Minibinder design against a Cytophagales superoxide dismutase family protein

A proline, with its rigid nonpolar ring, stood out in the target's binding site, a patch of loops otherwise rich in acidic and small side chains. The target was a superoxide dismutase family protein from Cytophagales, possibly just one domain of it, and the binder was a helical minibinder of 64 residues.

Target sequence: MKTIRRRIRTNSWLIMGLGMTGLLTSCADHNSVTRAAATVNLVNTSGNSIGTANLTENSSGTVTLDVKVNGLPAGSHGIHFHEVGVADPKASPAFSTSGEHYNPASKKHGISNPQGTHAGDLANLEVDAQGNGRLTTTTDRITLTEGATTLFDANGSSLIIHANTDDQVTDPSGNSGGRIAGGVVVKQ

Starting binder sequence: QQEQNRQEMQDFLKEFREFKKEYVEALEENKKKGPEAEKKVEEKGRKEMAKYRERFQEAYAKLQ

In silico complex, binder last:
């Protein structure tokens, strides 16, 4: 009898197929792979270092932002990517050379605005009574890799911290006020 | 001369914002047509971006 035909083919294909598919599925989490990274060295209006930001982009294009600061006034501060990759505390007003919020799609300001959101818009940075703050957040509105919303376009990008809370709805900046710290986004 | 240099930077930023808006729209439209159409827009956008980068560097240098 030609018994090789059914038993071996059926079992071998099913077992290998399920095993290979299962292994590929469990090993195929590309979201854990960092495909790009960037850093920011943040200075205040006196030019003194007050912290850093770290950016990582996963294989799905989600960017994680991790900001760590010290020596800022207590309270809630608007923080945004700006359209120009310069961060000059000696400009008048300070950091004015960073331009406007990064907004390549010409949207309105604010995560909570129905007509928003700027690509550069972020959750507020909370600073404690000792002047220390941390923000860990994700965004898919910008990329570190090439694309329409890359932070590494012709004039680069900067990260700017504002004096006041971003209300997340009011054009053009959420009433977040003057710029109190900033730094250039540097590709790693 | 400083006033002219500031005006040139402002004119550049306005022009570049318009280019970026058109580029975003083109990428979104061509994404619906498939990855080959999207790649073609990206290649064109990359060439234009290099020209804008040179213009930005020149304009910014004049402000220093």
């Amino acid at each position: 009898m030609k018994t090789i035909r059914r038993r071996i083919r059926t079992n071998s294909w099913l077992i290998m197929g399920l095993g290979m598919t299962g292994l590929l599925t469990s090993c195929a989490d590309h979201n854990s792979v960092t495909r790009a990274a960037a850093t920011v060295n943040l200075v205040n209006t006196s030019g003194n270092s007050i912290g850093t930001a770290n950016l990582t982009e996963n294989s799905s294009g989600t960017v994680t932002l991790d900001v760590k600061v010290n020596g800022l006034p207590a309270g809630s501060h608007g923080i945004h990517f700006h359209e120009v990759g310069v961060a000059d505390p000696k400009a008048s007003p300070a950091f004015s050379t960073s331009g406007e919020h990064y907004n390549p799609a010409s949207k309105k300001h604010g995560i909570s605005n129905p007509q928003g959101t700027h690509a550069g818009d972020l959750a507020n940075l909370e600073v404690d009574a000792q002047g220390n703050g941390r923000l860990t957040t994700t965004t898919d509105r910008i990329t570190l890799t090439e694309g329409a919303t890359t932070l590494f376009d012709a004039n680069g990008s900067s990260l700017i911290i504002h004096a006041n809370t971003d209300d997340q709805v009011t054009d053009p900046s959420g009433n977040s006020g003057g710029r109190i710290a900033g730094g250039v986004v540097v590709k790693q | 001369q400083q006033e002219q240099n500031r005006q040139e930077m402002q004119d550049f930023l306005k022009e570049f914002r318009e280019f970026k808006k058109e580029y975003v729209e083109a990428l979104e439209e061509n994404k619906k047509k498939g990855p080959e159409a999207e790649k073609k827009v990206e290649e064109k956008g990359r060439k234009e971006m290099a020209k804008y980068r040179e213009r930005f560097q020149e304009a910014y240098a004049k402000l220093q």

All structures and binding effects were predicted by computer, not measured. Each round altered the best design so far, called the parent sequence, and was compared with it.

Round 1. For binding to the target, Lys32Ala was predicted to be neutral. Neither lysine nor alanine at this helix 1 position had a lasting contact with the target, so there was probably little to lose. Binder Val24 slipped off target Ala148 at no evident cost. The parent sequence was kept.

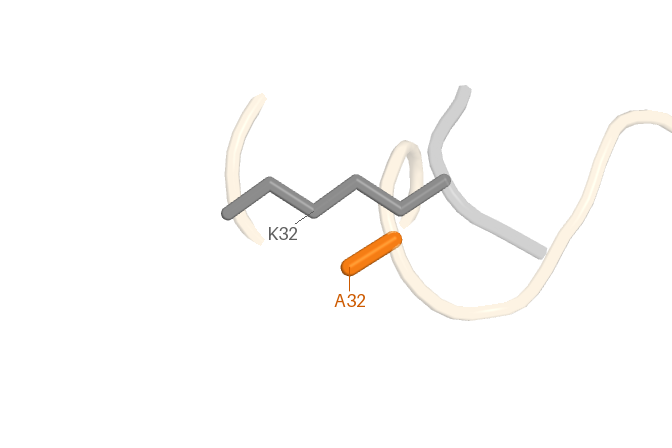
Lys32Ala, with the old side chain in gray and the new one in orange; target residues, blue in these close-ups, are too distant to be drawn here. Throughout, dashed lines are the polar contacts of just the one model drawn; a bond that most other predictions lack is treated as absent in the text.

Round 2. The call for Arg17Lys/Phe56Gln was that modelled binding went down. In the parent sequence, Arg17 on helix 1 formed a salt bridge with target Glu83, while Phe56 on helix 2 lay against target Val84 and Asn155. The variant could not be placed reliably on the target, so its contacts were unknown. A shorter cation and a polar amide replacing an aromatic ring were both plausible liabilities, but this round could not separate them. Both were discarded.

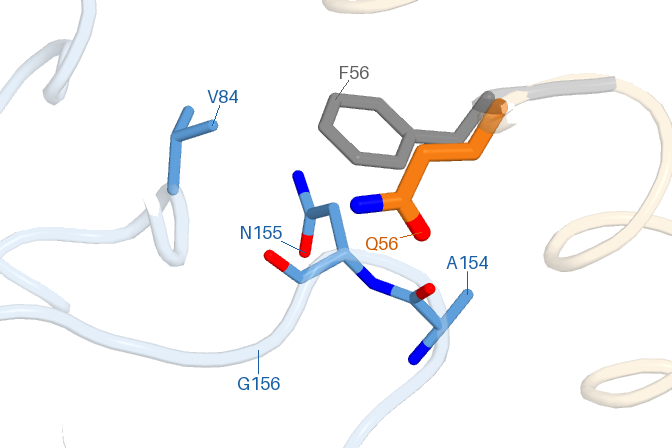
Phe56Gln, with the variant overlaid on the earlier design's pose, near target Val84, Ala154, Asn155 and Gly156.

Round 3. Within the binder, the Phe12Tyr change greatly increased predicted affinity for the target. Phe12 on helix 1 had only grazed target Asn155. Tyrosine rested against that residue and hydrogen-bonded to it, and the binder settled into a new position. The added hydroxyl likely explained the gain, giving the ring a polar group suited to an asparagine neighbor. This variant became the parent sequence.

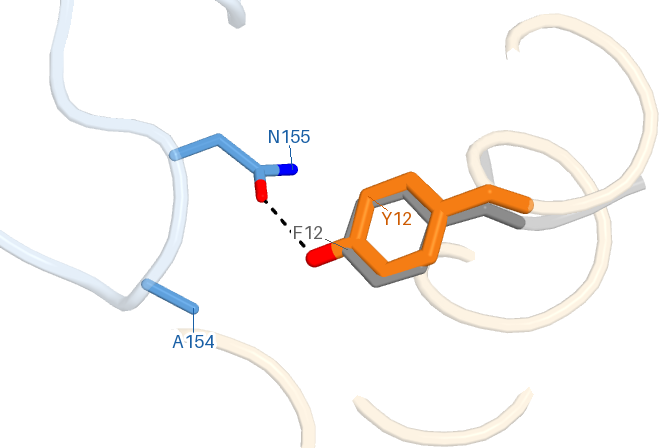
Phe12Tyr beside target Ala154 and Asn155.

Round 4. What Arg46His did, basically, was reduce computed binding. Arg46 on helix 2 had made a salt bridge with target Glu146. In a shifted pose, histidine still touched that glutamate and formed a hydrogen bond with it, but the ion pair was gone. A short, mostly uncharged ring seemed a poorer partner for the carboxylate than a long cation. Arg46 stayed.

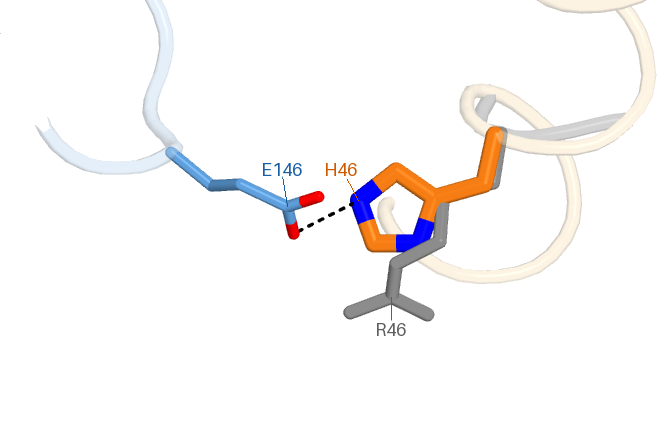
Arg46His next to target Glu146.

Round 5. For binding to the target, Arg17His was predicted to be strongly detrimental. The salt bridge from binder Arg17 to target Glu83 disappeared, and histidine merely brushed target Asn103 and Ser106. The binder moved, and its Leu13 lost contact with target Val84. Histidine probably lacked the reach and charge to hold this part of helix 1 in place. The change was dropped.

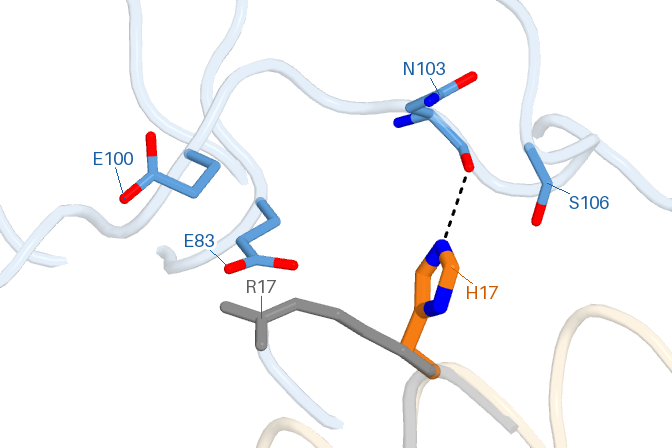
Arg17His among target Glu83, Glu100, Asn103 and Ser106.

Round 6. The call for Leu27Val was that predicted binding went up. Both side chains at this helix 1 position leaned on target Ala148, but with valine the pose adjusted and binder Tyr23 regained a contact with Ala148 that it had made in the starting design. The shorter side chain may have let the helix sit more snugly against this small residue. Val27 joined Tyr12 in the parent sequence.

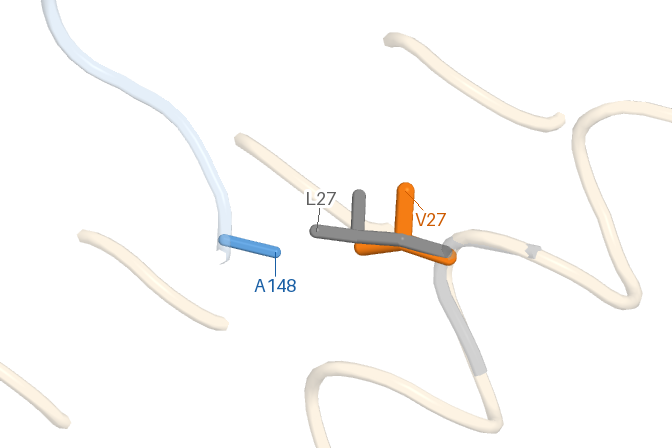
Leu27Val near target Ala148, with the old binder superimposed on the new pose.

Round 7. Within the binder, the Lys40Glu change did not appreciably alter modelled affinity. Lys40 on helix 2 had touched target Ile15, in a hydrophobic stretch near the N-terminus and outside the loop site. Glutamate found no consistent partner, and the pose moved. That even a charge reversal was tolerated suggested that the Ile15 contact contributed little. The parent sequence was unchanged.

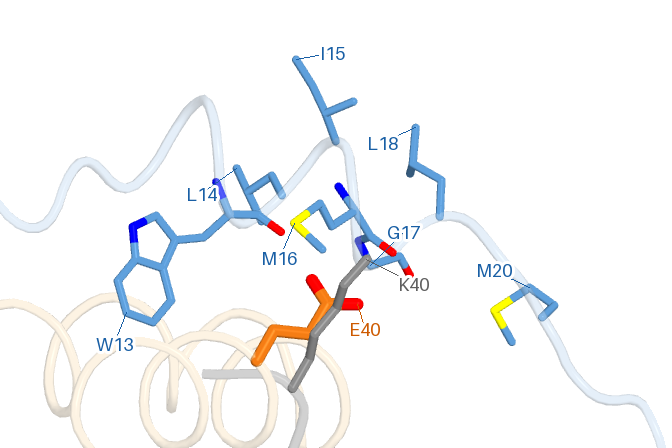
Lys40Glu alongside the target stretch that includes Trp13, Leu14, Ile15 and Met16.

Round 8. What Arg17Lys did on its own was reduce predicted binding. Binder Arg17 had paired with target Glu83, whereas lysine, in an altered pose, formed salt bridges with both Glu83 and Glu100. The contacts alone therefore did not explain the loss. Taken with round 5, the result suggested that this position favored arginine's length and broad guanidinium group as well as its charge. Lysine could also have contributed to the decline in round 2, leaving the effect of Phe56Gln unresolved. Arg17 was retained.

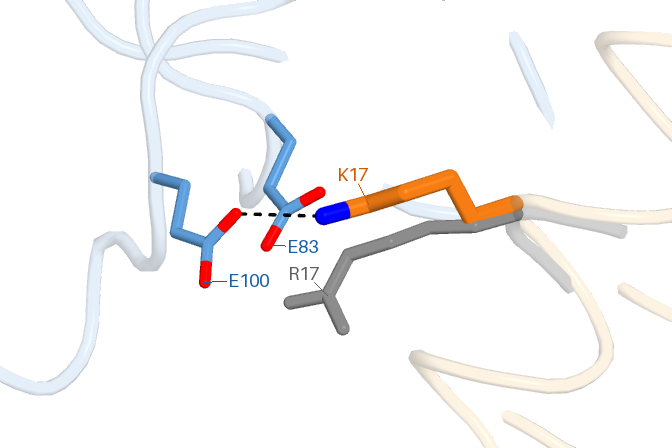
Arg17Lys facing target Glu83 and Glu100.

Round 9. For binding to the target, Glu36Asn/Tyr52Ile was computed to be highly detrimental. Both positions lay on helix 2, where Glu36 had no persistent target contact and Tyr52 only skimmed target Ala154. The variant yielded no trustworthy pose, and such slight original contacts did not account for so large a drop. Asparagine and isoleucine might have disturbed the helix or its packing within the binder, but neither was tested alone. Neither was carried forward.

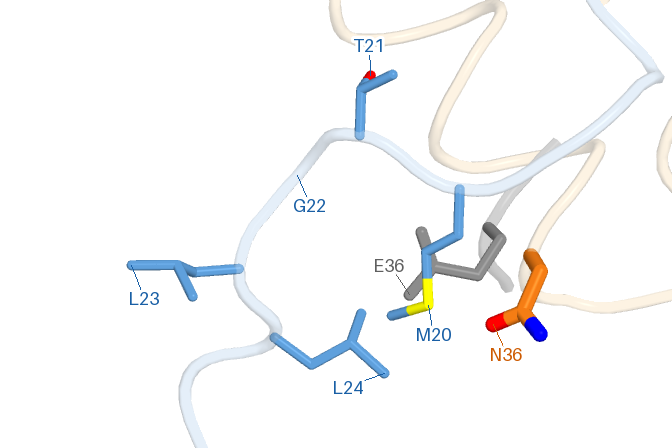
Glu36Asn near the target segment from Met20 to Leu24.

Round 10. The call for Phe16Ala/Met49Glu was that modelled binding went up. Phe16 on helix 1 had covered target Asp153, Ala154 and Asn155, whereas alanine hardly reached Asn155. On helix 2, Glu49 preserved methionine's packing against Asp153 and Ala154 and added a hydrogen bond to the Ala154 backbone, although it brought a negative charge close to Asp153. Elsewhere, binder Lys20 lost a hydrogen bond to target Tyr102, and binder Val27 left target Ala148. The new backbone bond, or the removal of a bulky ring from a largely polar loop, may have outweighed these costs, but neither change could be credited separately. Both entered the parent sequence.

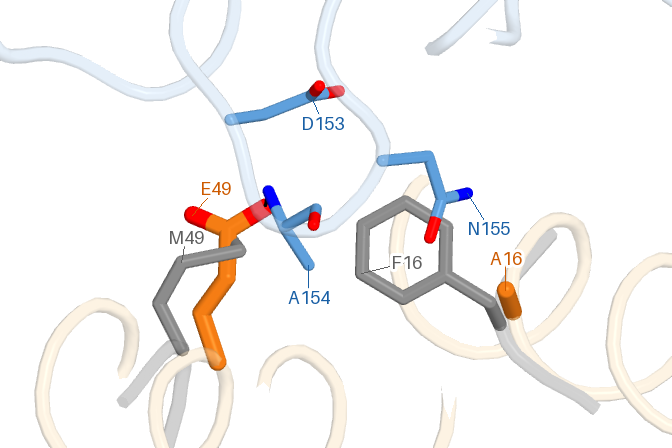
Phe16Ala/Met49Glu around target Asp153, Ala154 and Asn155.

Round 11. Within the binder, the Leu13Tyr change sharply decreased predicted affinity. Like leucine, tyrosine at this helix 1 position contacted target Val84, but the binder shifted and the backbone-to-backbone hydrogen bond between its Lys21 and target Pro104 was lost. Leucine was a compact, nonpolar match for valine, and the larger ring probably pushed the helix out of place. Leu13 stayed.

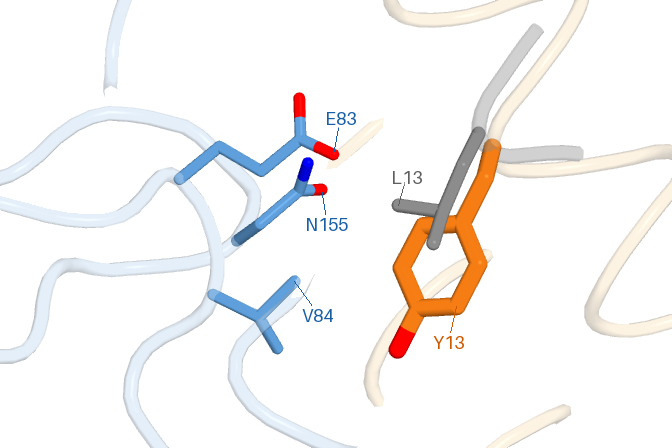
Leu13Tyr near target Glu83, Val84 and Asn155.

Round 12. What Val41Ala did, basically, was leave computed binding about where it was. Neither residue at this helix 2 position engaged the target consistently, which probably explained the tolerance. The pose drifted and binder Val24 came away from target Ala148, again without a clear penalty. The change was not adopted.

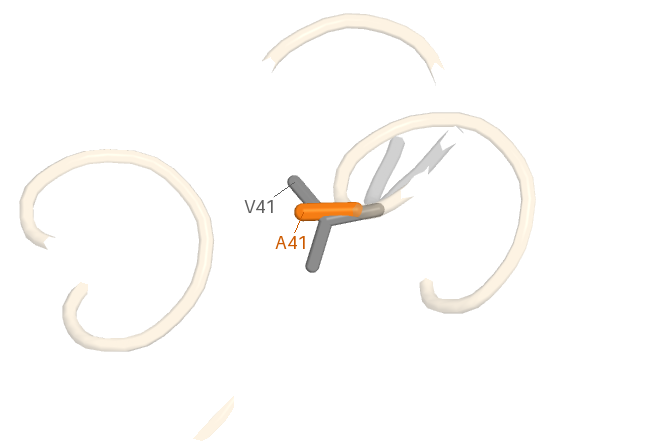
Val41Ala, with no target residue near enough to be shown.

Round 13. For binding to the target, Lys20Asp/Tyr23Val was predicted to be severely detrimental. On helix 1, Lys20 had lain against target Pro104, hydrogen-bonded to the Ala148 backbone and formed a salt bridge with Asp153, while Tyr23 rested on Ala148. No dependable pose emerged for the variant. Aspartate would be expected to repel Asp153, and valine would offer less surface to Ala148, though their individual effects remained unknown. The parent sequence was kept.

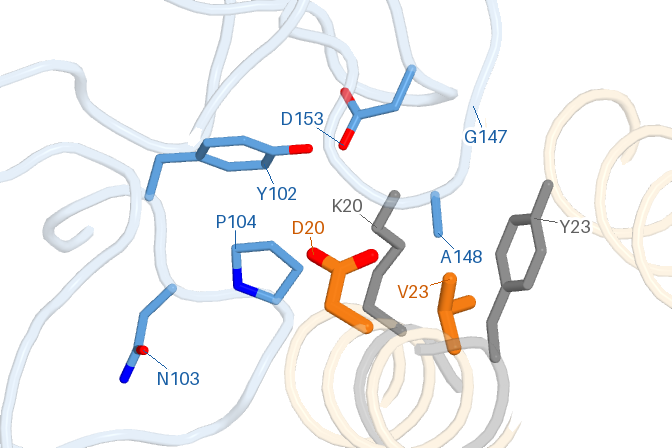
Lys20Asp/Tyr23Val, with the variant overlaid on the earlier design's pose, near target Tyr102, Pro104, Ala148 and Asp153.

Round 14. The call for Arg53Lys was that predicted binding stayed essentially flat. Arg53 on helix 2 had packed against target Ala154 without forming a salt bridge, and lysine did the same despite some movement of the binder. In contrast to position 17, a long aliphatic stem seemed sufficient here. Arg53 remained in the parent sequence.

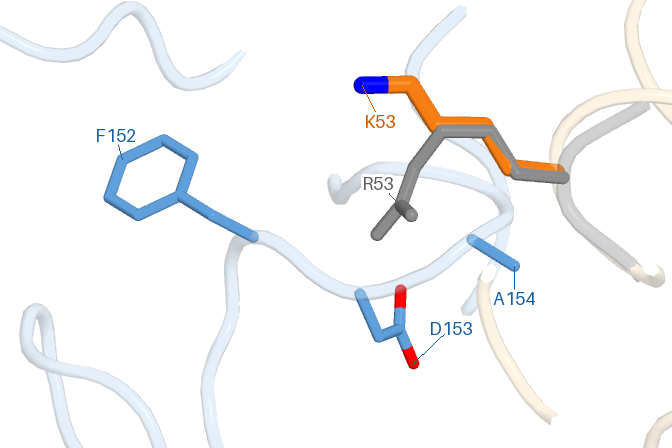
Arg53Lys beside target Phe152, Asp153 and Ala154.

Round 15. Within the binder, the Lys21Phe change had little effect on modelled affinity. Lys21 on helix 1 had touched target Ser106 and made a main-chain hydrogen bond with Pro104. In a shifted pose, phenylalanine lay against target Ala105 and Ser106 without that bond. The added nonpolar contact may have roughly offset the loss. The change was not taken up.

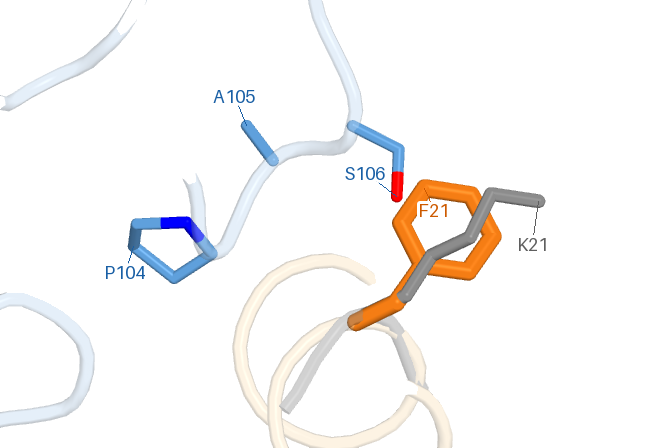
Lys21Phe next to target Pro104, Ala105 and Ser106.

The best design overall came from round 10 and carried Phe12Tyr/Phe16Ala/Leu27Val/Met49Glu. It was predicted to bind far better than the starting design, and its interface was modelled with confidence.

Final binder sequence: QQEQNRQEMQDYLKEAREFKKEYVEAVEENKKKGPEAEKKVEEKGRKEEAKYRERFQEAYAKLQ

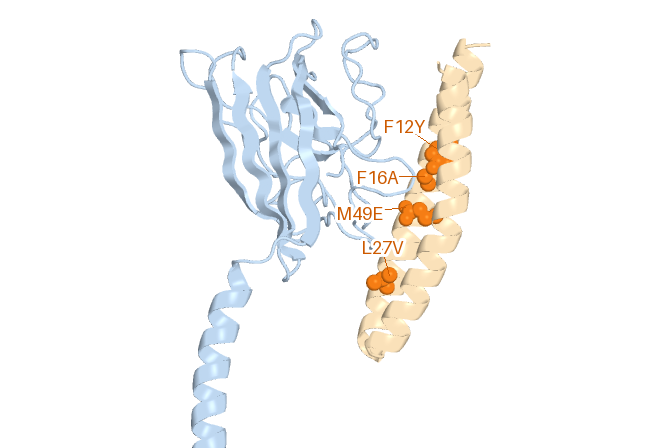
The final complex, with the target in pale blue, the binder in pale orange and the side chains that differ from the start as orange spheres.

For this target, the predictions favored long, positively charged binder side chains facing the acidic loops: Arg17 at target Glu83, Arg46 at Glu146 and Lys20 at Asp153, though the last was only altered as part of a pair. They also favored a hydrogen-bonding tyrosine at binder position 12 against target Asn155, and modest aliphatic side chains at positions 13 and 27, leucine against target Val84 and valine near Ala148. Ala16 and Glu49 were favored together beside the target loop from Asp153 to Asn155. Binder Tyr23, Val24, Phe56 and Tyr60 supplied further packing around target Ala148, Pro104, Val84 and Val86, but none was changed alone. Binder positions 21, 32, 40, 41 and 53 tolerated the substitutions tried. The predictions argued against histidine or lysine at position 17, histidine at 46, a bulky tyrosine at 13, and the combinations Arg17Lys/Phe56Gln, Glu36Asn/Tyr52Ile and Lys20Asp/Tyr23Val.